# Mutating a helical minibinder against ribosomal protein uS8

A loop phenylalanine marks the site on bacterial small ribosomal subunit protein uS8 where an 80-residue minibinder is modelled. Every gain, loss or lack of change described here is a computed estimate, as is every structure, and none has been measured.

Target: MENSIIDLVIRIKNGYMAKKEIIESPHSKYKEAILKKLMNLKFIESYSVKGKIKKNIIINLSYEEGNPAITDVKIFSKPGMRLYISYKNLKPVLSGFGYSVLSTSKGIMTDREAKKAKLGGELLFSFW

Starting binder: MEKIRKALKKALWVIGSVPKPGREELLEKFEELVELVEKGKFKEAIKVVKEMKKIFAKLSDSPRIKKVMEELLKEVKKAQ

Backbone model:
Amino acid sequence: MENSIIDLVIRIKNGYMAKKEIIESPHSKYKEAILKKLMNLKFIESYSVKGKIKKNIIINLSYEEGNPAITDVKIFSKPGMRLYISYKNLKPVLSGFGYSVLSTSKGIMTDREAKKAKLGGELLFSFW
Amino acid sequence: MEKIRKALKKALWVIGSVPKPGREELLEKFEELVELVEKGKFKEAIKVVKEMKKIFAKLSDSPRIKKVMEELLKEVKKAQ
Repeated sequence: MENSIIDLVIRIKNGYMAKKEIIESPHSKYKEAILKKLMNLKFIESYSVKGKIKKNIIINLSYEEGNPAITDVKIFSKPGMRLYISYKNLKPVLSGFGYSVLSTSKGIMTDREAKKAKLGGELLFSFW
Repeated sequence: MEKIRKALKKALWVIGSVPKPGREELLEKFEELVELVEKGKFKEAIKVVKEMKKIFAKLSDSPRIKKVMEELLKEVKKAQ
């Protein structure tokens, strides 16, 4: 997992801990794929891309009754310590209250998507 | 079932406010609780909620935590 993706995940965690409504991250398509999964699962409210030359992603964090949608994250894969996992070894995060994110041959997937597709991949991080 | 799941999410939020190692113990109990609720084993689930309340009481006097855990107990009892 690239350092820029680790930075994104940490920015989201820190943004929630500071009770921010909006955070920013430098743009990349890889980050958009991750943010789309988080948005569809309602772990962020939305994201948008701003700028023409140096693009940024504007991320709207999601709160329910003042509580953060993401409570914590765990990072597994790092530069020099990549972690591959077979779909057979995927287990639900907190009995389904959280998710894992994988990089597979078919793109970014959640643990549930990867299990249904019977695809292993690089285990990037989990969140809840 | 929707109300129980909302109460479980609130319990997860307050578990996150507790320092280690108590947080880890509570997360283990939380996972056990969710499995029991999903299996319809509500008498056992009630016992796990009460155990979690005891663990929280040793770690915090927070009125918020007490309210969240009492609401969770109430919702699990309603499903019985």

That phenylalanine, F97, forms a hydrophobic patch with the target's L94 and W128, covered by binder helices 1 and 2. Nearby on the target are S95, N67, P68, T71 and the acidic E64, E65 and D72. All mutations are in the binder, and each trial is built on and compared with the running best.

## Trial 1

V34A shortens a helix 2 residue resting on target S95 and F97, E38Q neutralizes one grazing S95, and I65P alters helix 4 outside the interface. Predicted affinity increases, and all three are kept. A34 only brushes the patch, Q38 still grazes S95 and P65 makes no lasting contact, so the contacts leave the gain unexplained.

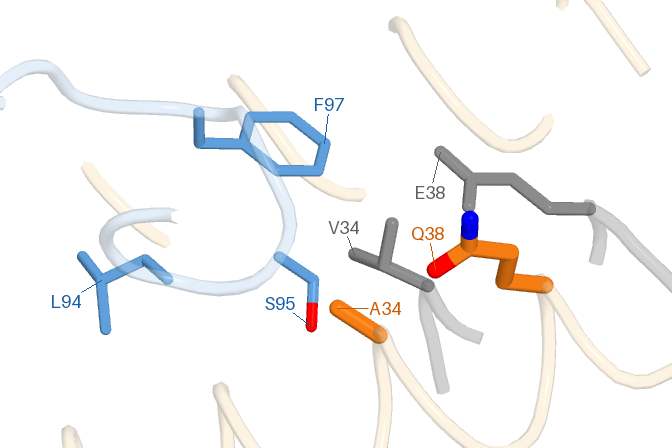
V34A and E38Q near L94, S95 and F97, with old side chains gray, new ones orange and target residues blue. In every panel, a dashed line is a polar contact in that particular model; only those that persist from model to model count as bonds in the text.

## Trial 2

L12Y changes a helix 1 leucine lying across the patch. With it come G16I near target T71, R23H at a salt bridge to D72, and E35M beside S95. The modelled interaction gets much weaker, and the set is dropped. The binder shifts, Y12 leaves L94 and F97 to hydrogen-bond with D72, and the bridge disappears. Added bulk on helix 1 may force the move.

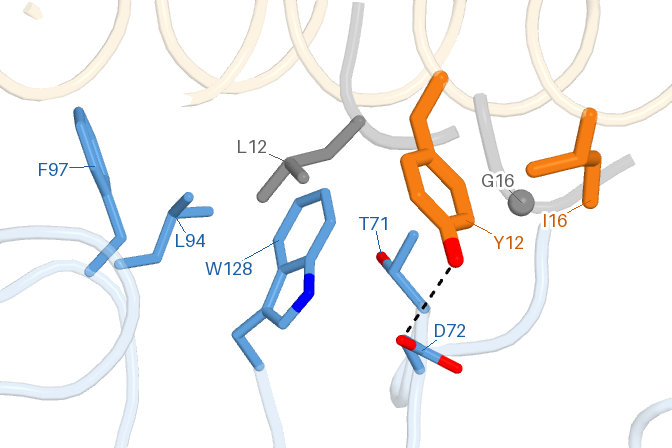
L12Y and G16I with target T71, D72, L94, F97 and W128.

## Trial 3

On helix 1, K6Q and K10R replace lysines with no stable partner, while L8F enlarges a residue touching target F97. The variant is predicted to bind better and becomes the running best. Q6 hydrogen-bonds to E64 and E65, R10 forms a salt bridge with E65, and F8 lies against F97. Both polar pairing and aromatic packing could contribute.

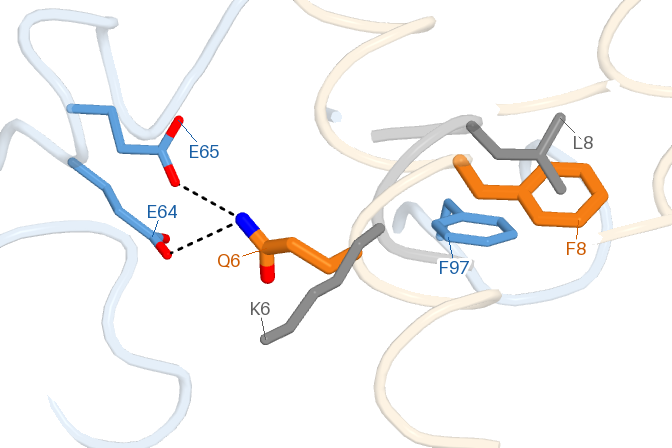
K6Q and L8F with target E64, E65 and F97.

## Trial 4

Q6K replaces the partner of target E64 and E65, L12S a leucine on L94 and W128, and E31L a helix 2 glutamate against L94 and S95. Predicted affinity decreases sharply, so none is kept. The binder cannot be placed reliably, perhaps because small, polar serine leaves the patch poorly covered.

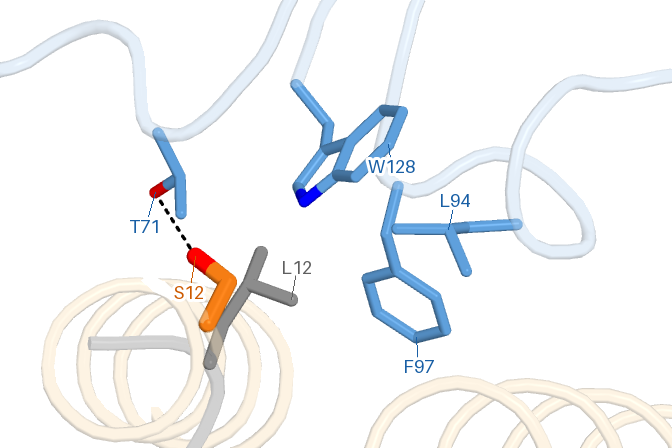
L12S beside target L94, F97 and W128.

## Trial 5

Q6N and Q38S shorten residues that hydrogen-bond to the target's glutamates and S95 backbone, respectively. R10L and R23L replace the arginines paired with E65 and D72. The set is expected to reduce affinity greatly and is discarded. No dependable complex emerges, plausibly because leucine cannot form either salt bridge.

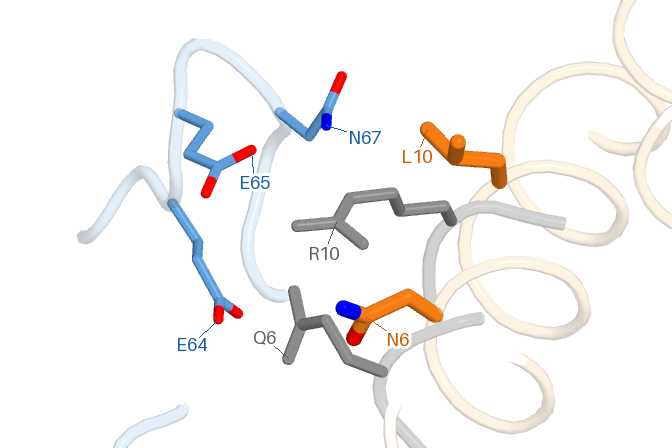
Q6N and R10L near target E64, E65 and N67.

## Trial 6

E31A trims the residue against target L94 and S95, E35R reverses a charge skimming S95, and K3R lies off the interface. Predicted affinity is essentially unchanged, and the running best stays. A31 retains the L94 contact and the hydrogen bond from its own backbone to S95, suggesting that the glutamate's carboxylate adds little.

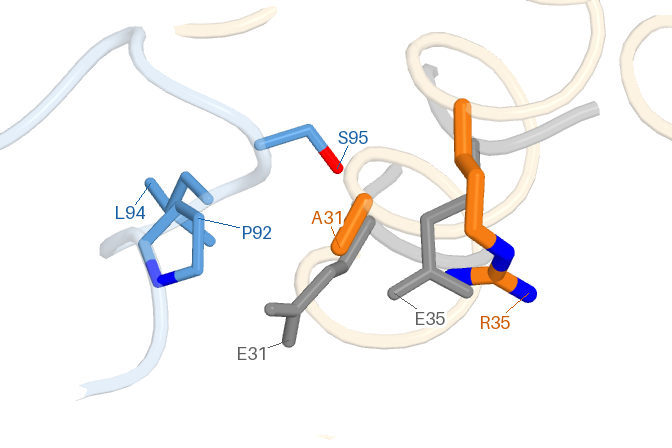
E31A and E35R with target P92, L94 and S95.

## Trial 7

R10N replaces the arginine bridging to target E65, L27Y a helix 2 leucine on L94 and W128, and E31M the neighbor of L94 and S95. This variant is predicted to bind far worse and is set aside. Y27 hydrogen-bonds to W128 but leaves L94, M31 loses the S95 bond, and both N10 and Q6 disengage from the glutamates. Those losses probably outweigh the new bonding.

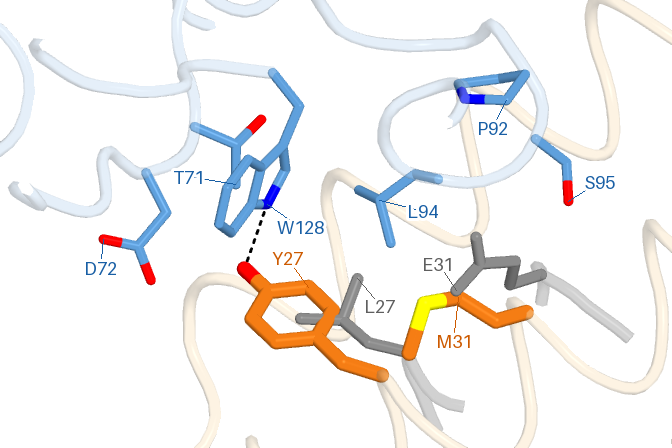
L27Y and E31M with target D72, L94, S95 and W128.

## Trial 8

E31D shortens the acid against target L94 and S95, and E35R is tried again beside S95. G22A and K54R change noncontacting residues in helices 2 and 3. The modelled interaction gets stronger, and all four carry forward. D31 keeps the earlier contacts and adds hydrogen bonds to the side chain and backbone of S95. The shorter reach seems to position the carboxylate well, though its effect is not isolated.

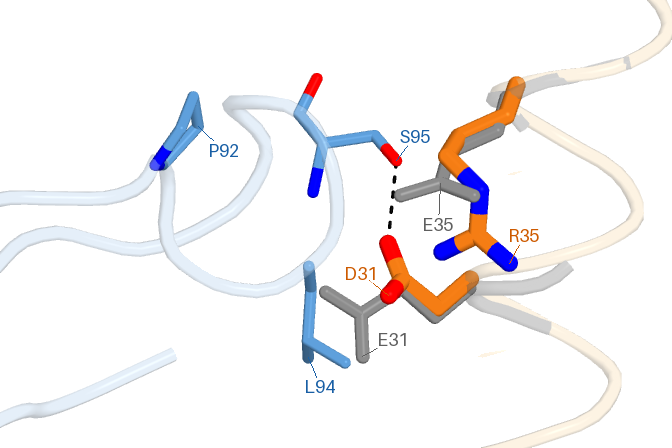
E31D and E35R near target P92, L94 and S95.

## Trial 9

Q6V, F8V and L12K alter helix 1 contacts with the target's glutamates, F97 and W128, respectively, while D31E lengthens the partner of S95. Predicted affinity decreases steeply, and the running best stands. V6 and E31 lack their predecessors' side-chain hydrogen bonds. V8 still meets F97, and K12 brings a charge against L94 and W128, probably at a desolvation cost.

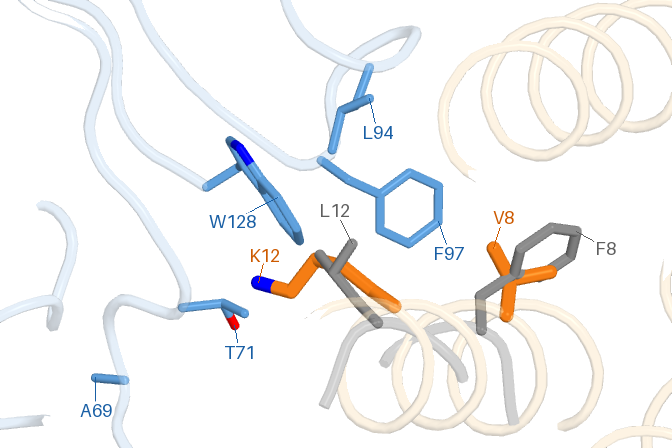
L12K and F8V with target L94, F97 and W128.

## Trial 10

F8V shrinks the residue on target F97, L12F enlarges the one on W128, and Q38R replaces an amide bonded to the S95 backbone. The modelled interaction gets far weaker, and nothing is retained. With no trustworthy placement, one can only infer that a ring at position 12 may not substitute for one at 8.

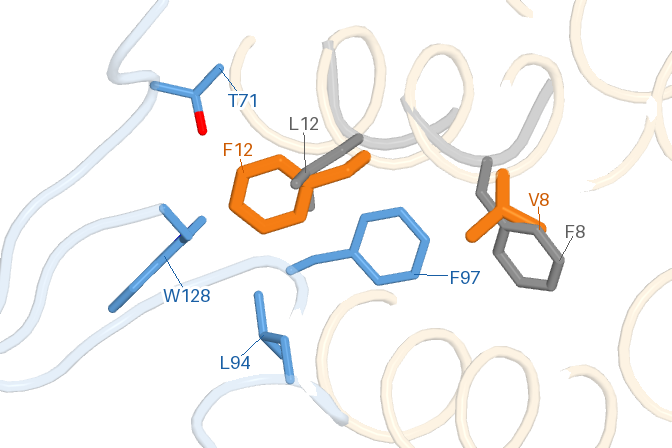
L12F and F8V overlaid on the earlier design's pose, near target L94, F97 and W128.

## Trial 11

K9E and R10V replace the partners of target E64 and E65, L12M changes a W128 contact, and A34R enlarges a residue brushing S95 and F97. The variant is predicted to bind much worse and is dropped. Its position is uncertain, but E9 would likely repel the acidic loop, and R34 might crowd the patch.

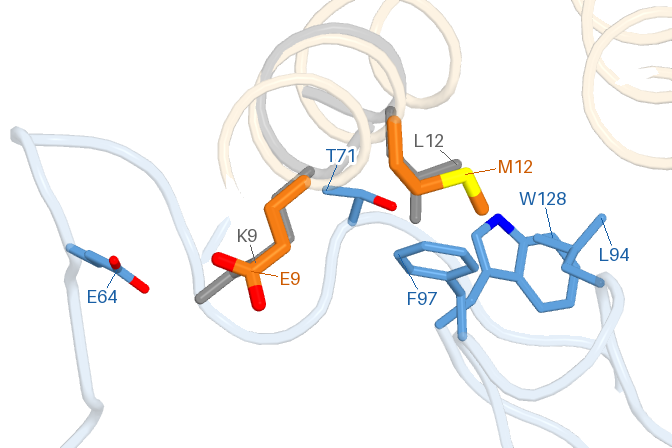
L12M and K9E superposed on the earlier design's pose, with target E64, F97 and W128.

## Trial 12

F30Y adds a hydroxyl to a helix 2 ring seated on target L94 and F97, alongside F8V at F97 and Q38R at S95. Predicted affinity decreases greatly, and the mutations are discarded. No clear binding mode appears. Burying the hydroxyl could be costly, but F8V and Q38R, shared with trial 10, could also be responsible.

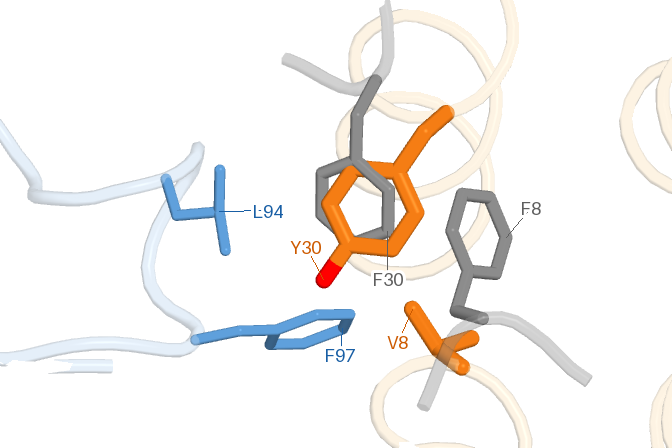
F30Y and F8V beside target L94 and F97.

## Trial 13

F8L, A34V and R35E restore starting residues, the first against target F97 and the others in light contact with its loop. The set is expected to reduce affinity and is not kept. L8 still touches F97, V34 presses on S95 and F97, and E35 stays peripheral. Together with trials 1 and 3, this suggests a preference for F8, A34 or both.

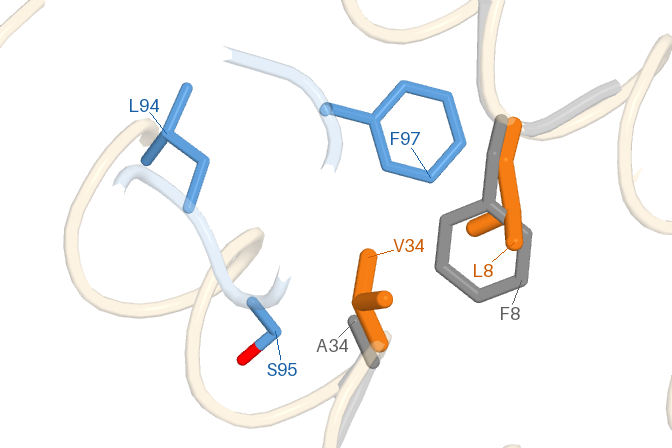
A34V and F8L with target L94, S95 and F97.

## Trial 14

Q6R and R10K change the partners of target E64 and E65, and R35E reverses the charge near S95. The modelled interaction gets weaker, leaving the running best in place. R6 forms salt bridges with both glutamates, but K10 and the binder's W13 lose hold of E65. Arginine's longer reach may matter at position 10.

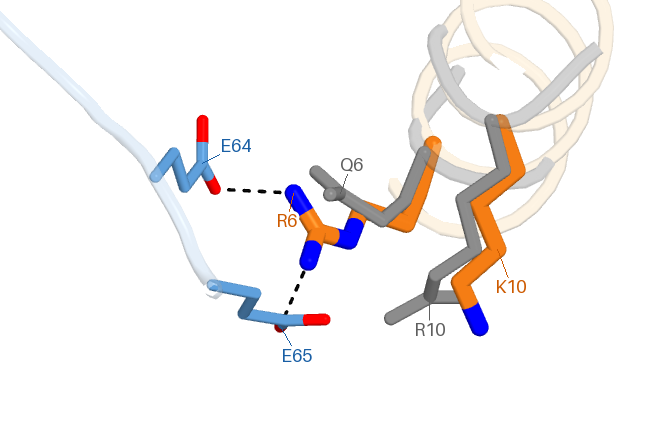
Q6R and R10K facing target E64 and E65.

## Trial 15

W13K replaces a helix 1 tryptophan that lies along target E64, E65 and N67 and hydrogen-bonds to the P68 backbone. L12V at W128 and D31N at S95 accompany it. The variant is predicted to bind far worse and is abandoned. It has no reliable docking position, possibly because lysine cannot reproduce the indole's broad surface.

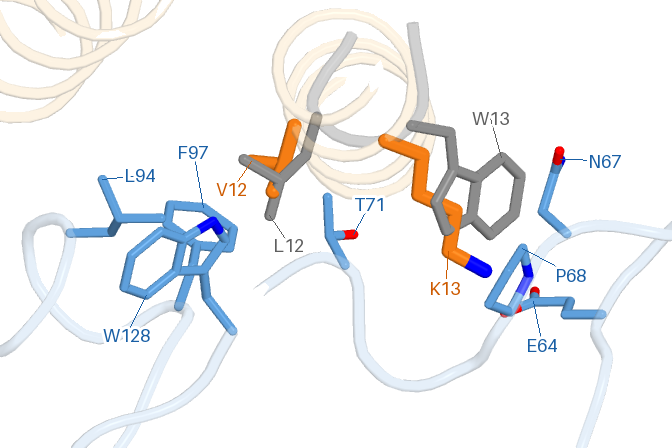
W13K and L12V with target E64, N67, P68 and W128.

## Trial 16

Q6S shortens the partner of the target's glutamates, while D31F and R35Y put rings in place of residues bonding to and grazing S95. Predicted affinity decreases markedly, and none carries forward. The geometry is unresolved, though phenylalanine's inability to make the aspartate's side-chain hydrogen bonds is a likely factor.

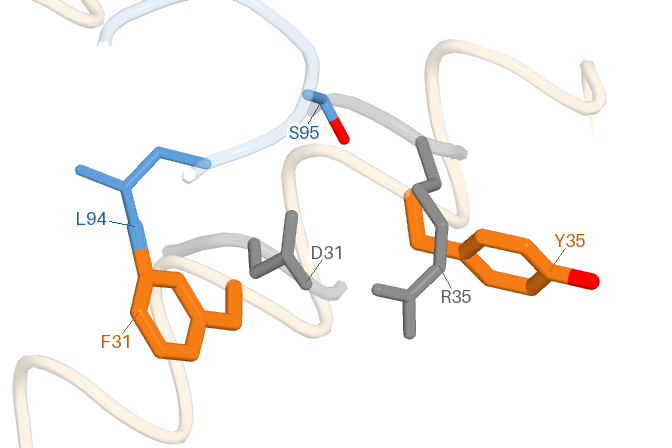
D31F and R35Y near target L94 and S95.

## Trial 17

K9L and R23I replace residues bridging to target E64 and D72, L27K changes the leucine on L94 and W128, and R35Y sits beside S95. The modelled interaction gets much weaker, and the set is dropped. No convincing arrangement results. Removing charges opposite acids while adding one against the hydrophobic patch probably mismatches both surfaces.

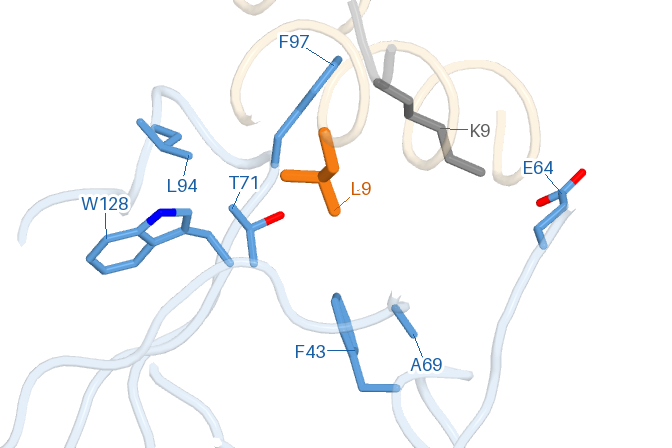
K9L with target E64, L94, F97 and W128.

## The final design

The best design overall comes from trial 8 and is predicted to bind far better than the start, with a confidently modelled interface. It carries K6Q, L8F, K10R, G22A, E31D, V34A, E35R, E38Q, K54R and I65P.

Final binder: MEKIRQAFKRALWVIGSVPKPAREELLEKFDELARLVQKGKFKEAIKVVKEMKRIFAKLSDSPRPKKVMEELLKEVKKAQ

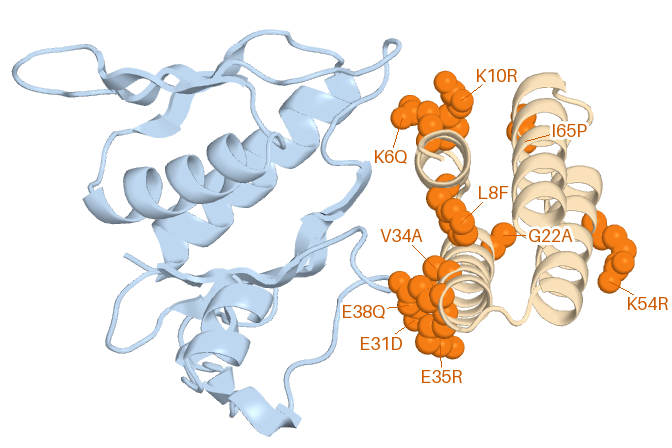
The final complex, with the target pale blue, the binder pale orange and side chains that differ from the start as orange spheres.

## What this target wants

Because mutations come in groups, preferences at single positions are inferences. The predictions favor hydrophobic cover for target L94, F97 and W128: phenylalanines at binder positions 8 and 30, leucines at 12 and 27, and a small alanine at 34.

Around that core, they favor matched polar partners. Binder Q6, K9 and R10 engage target E64 and E65, W13 lies along the same loop, and R23 pairs with target D72. A short acid at 31 and glutamine at 38 hydrogen-bond to target S95.

The predictions disfavor sets that replace the binder's L12 or W13, put charges or hydroxyls into the hydrophobic core, or strip away the basic side chains facing the target's acids.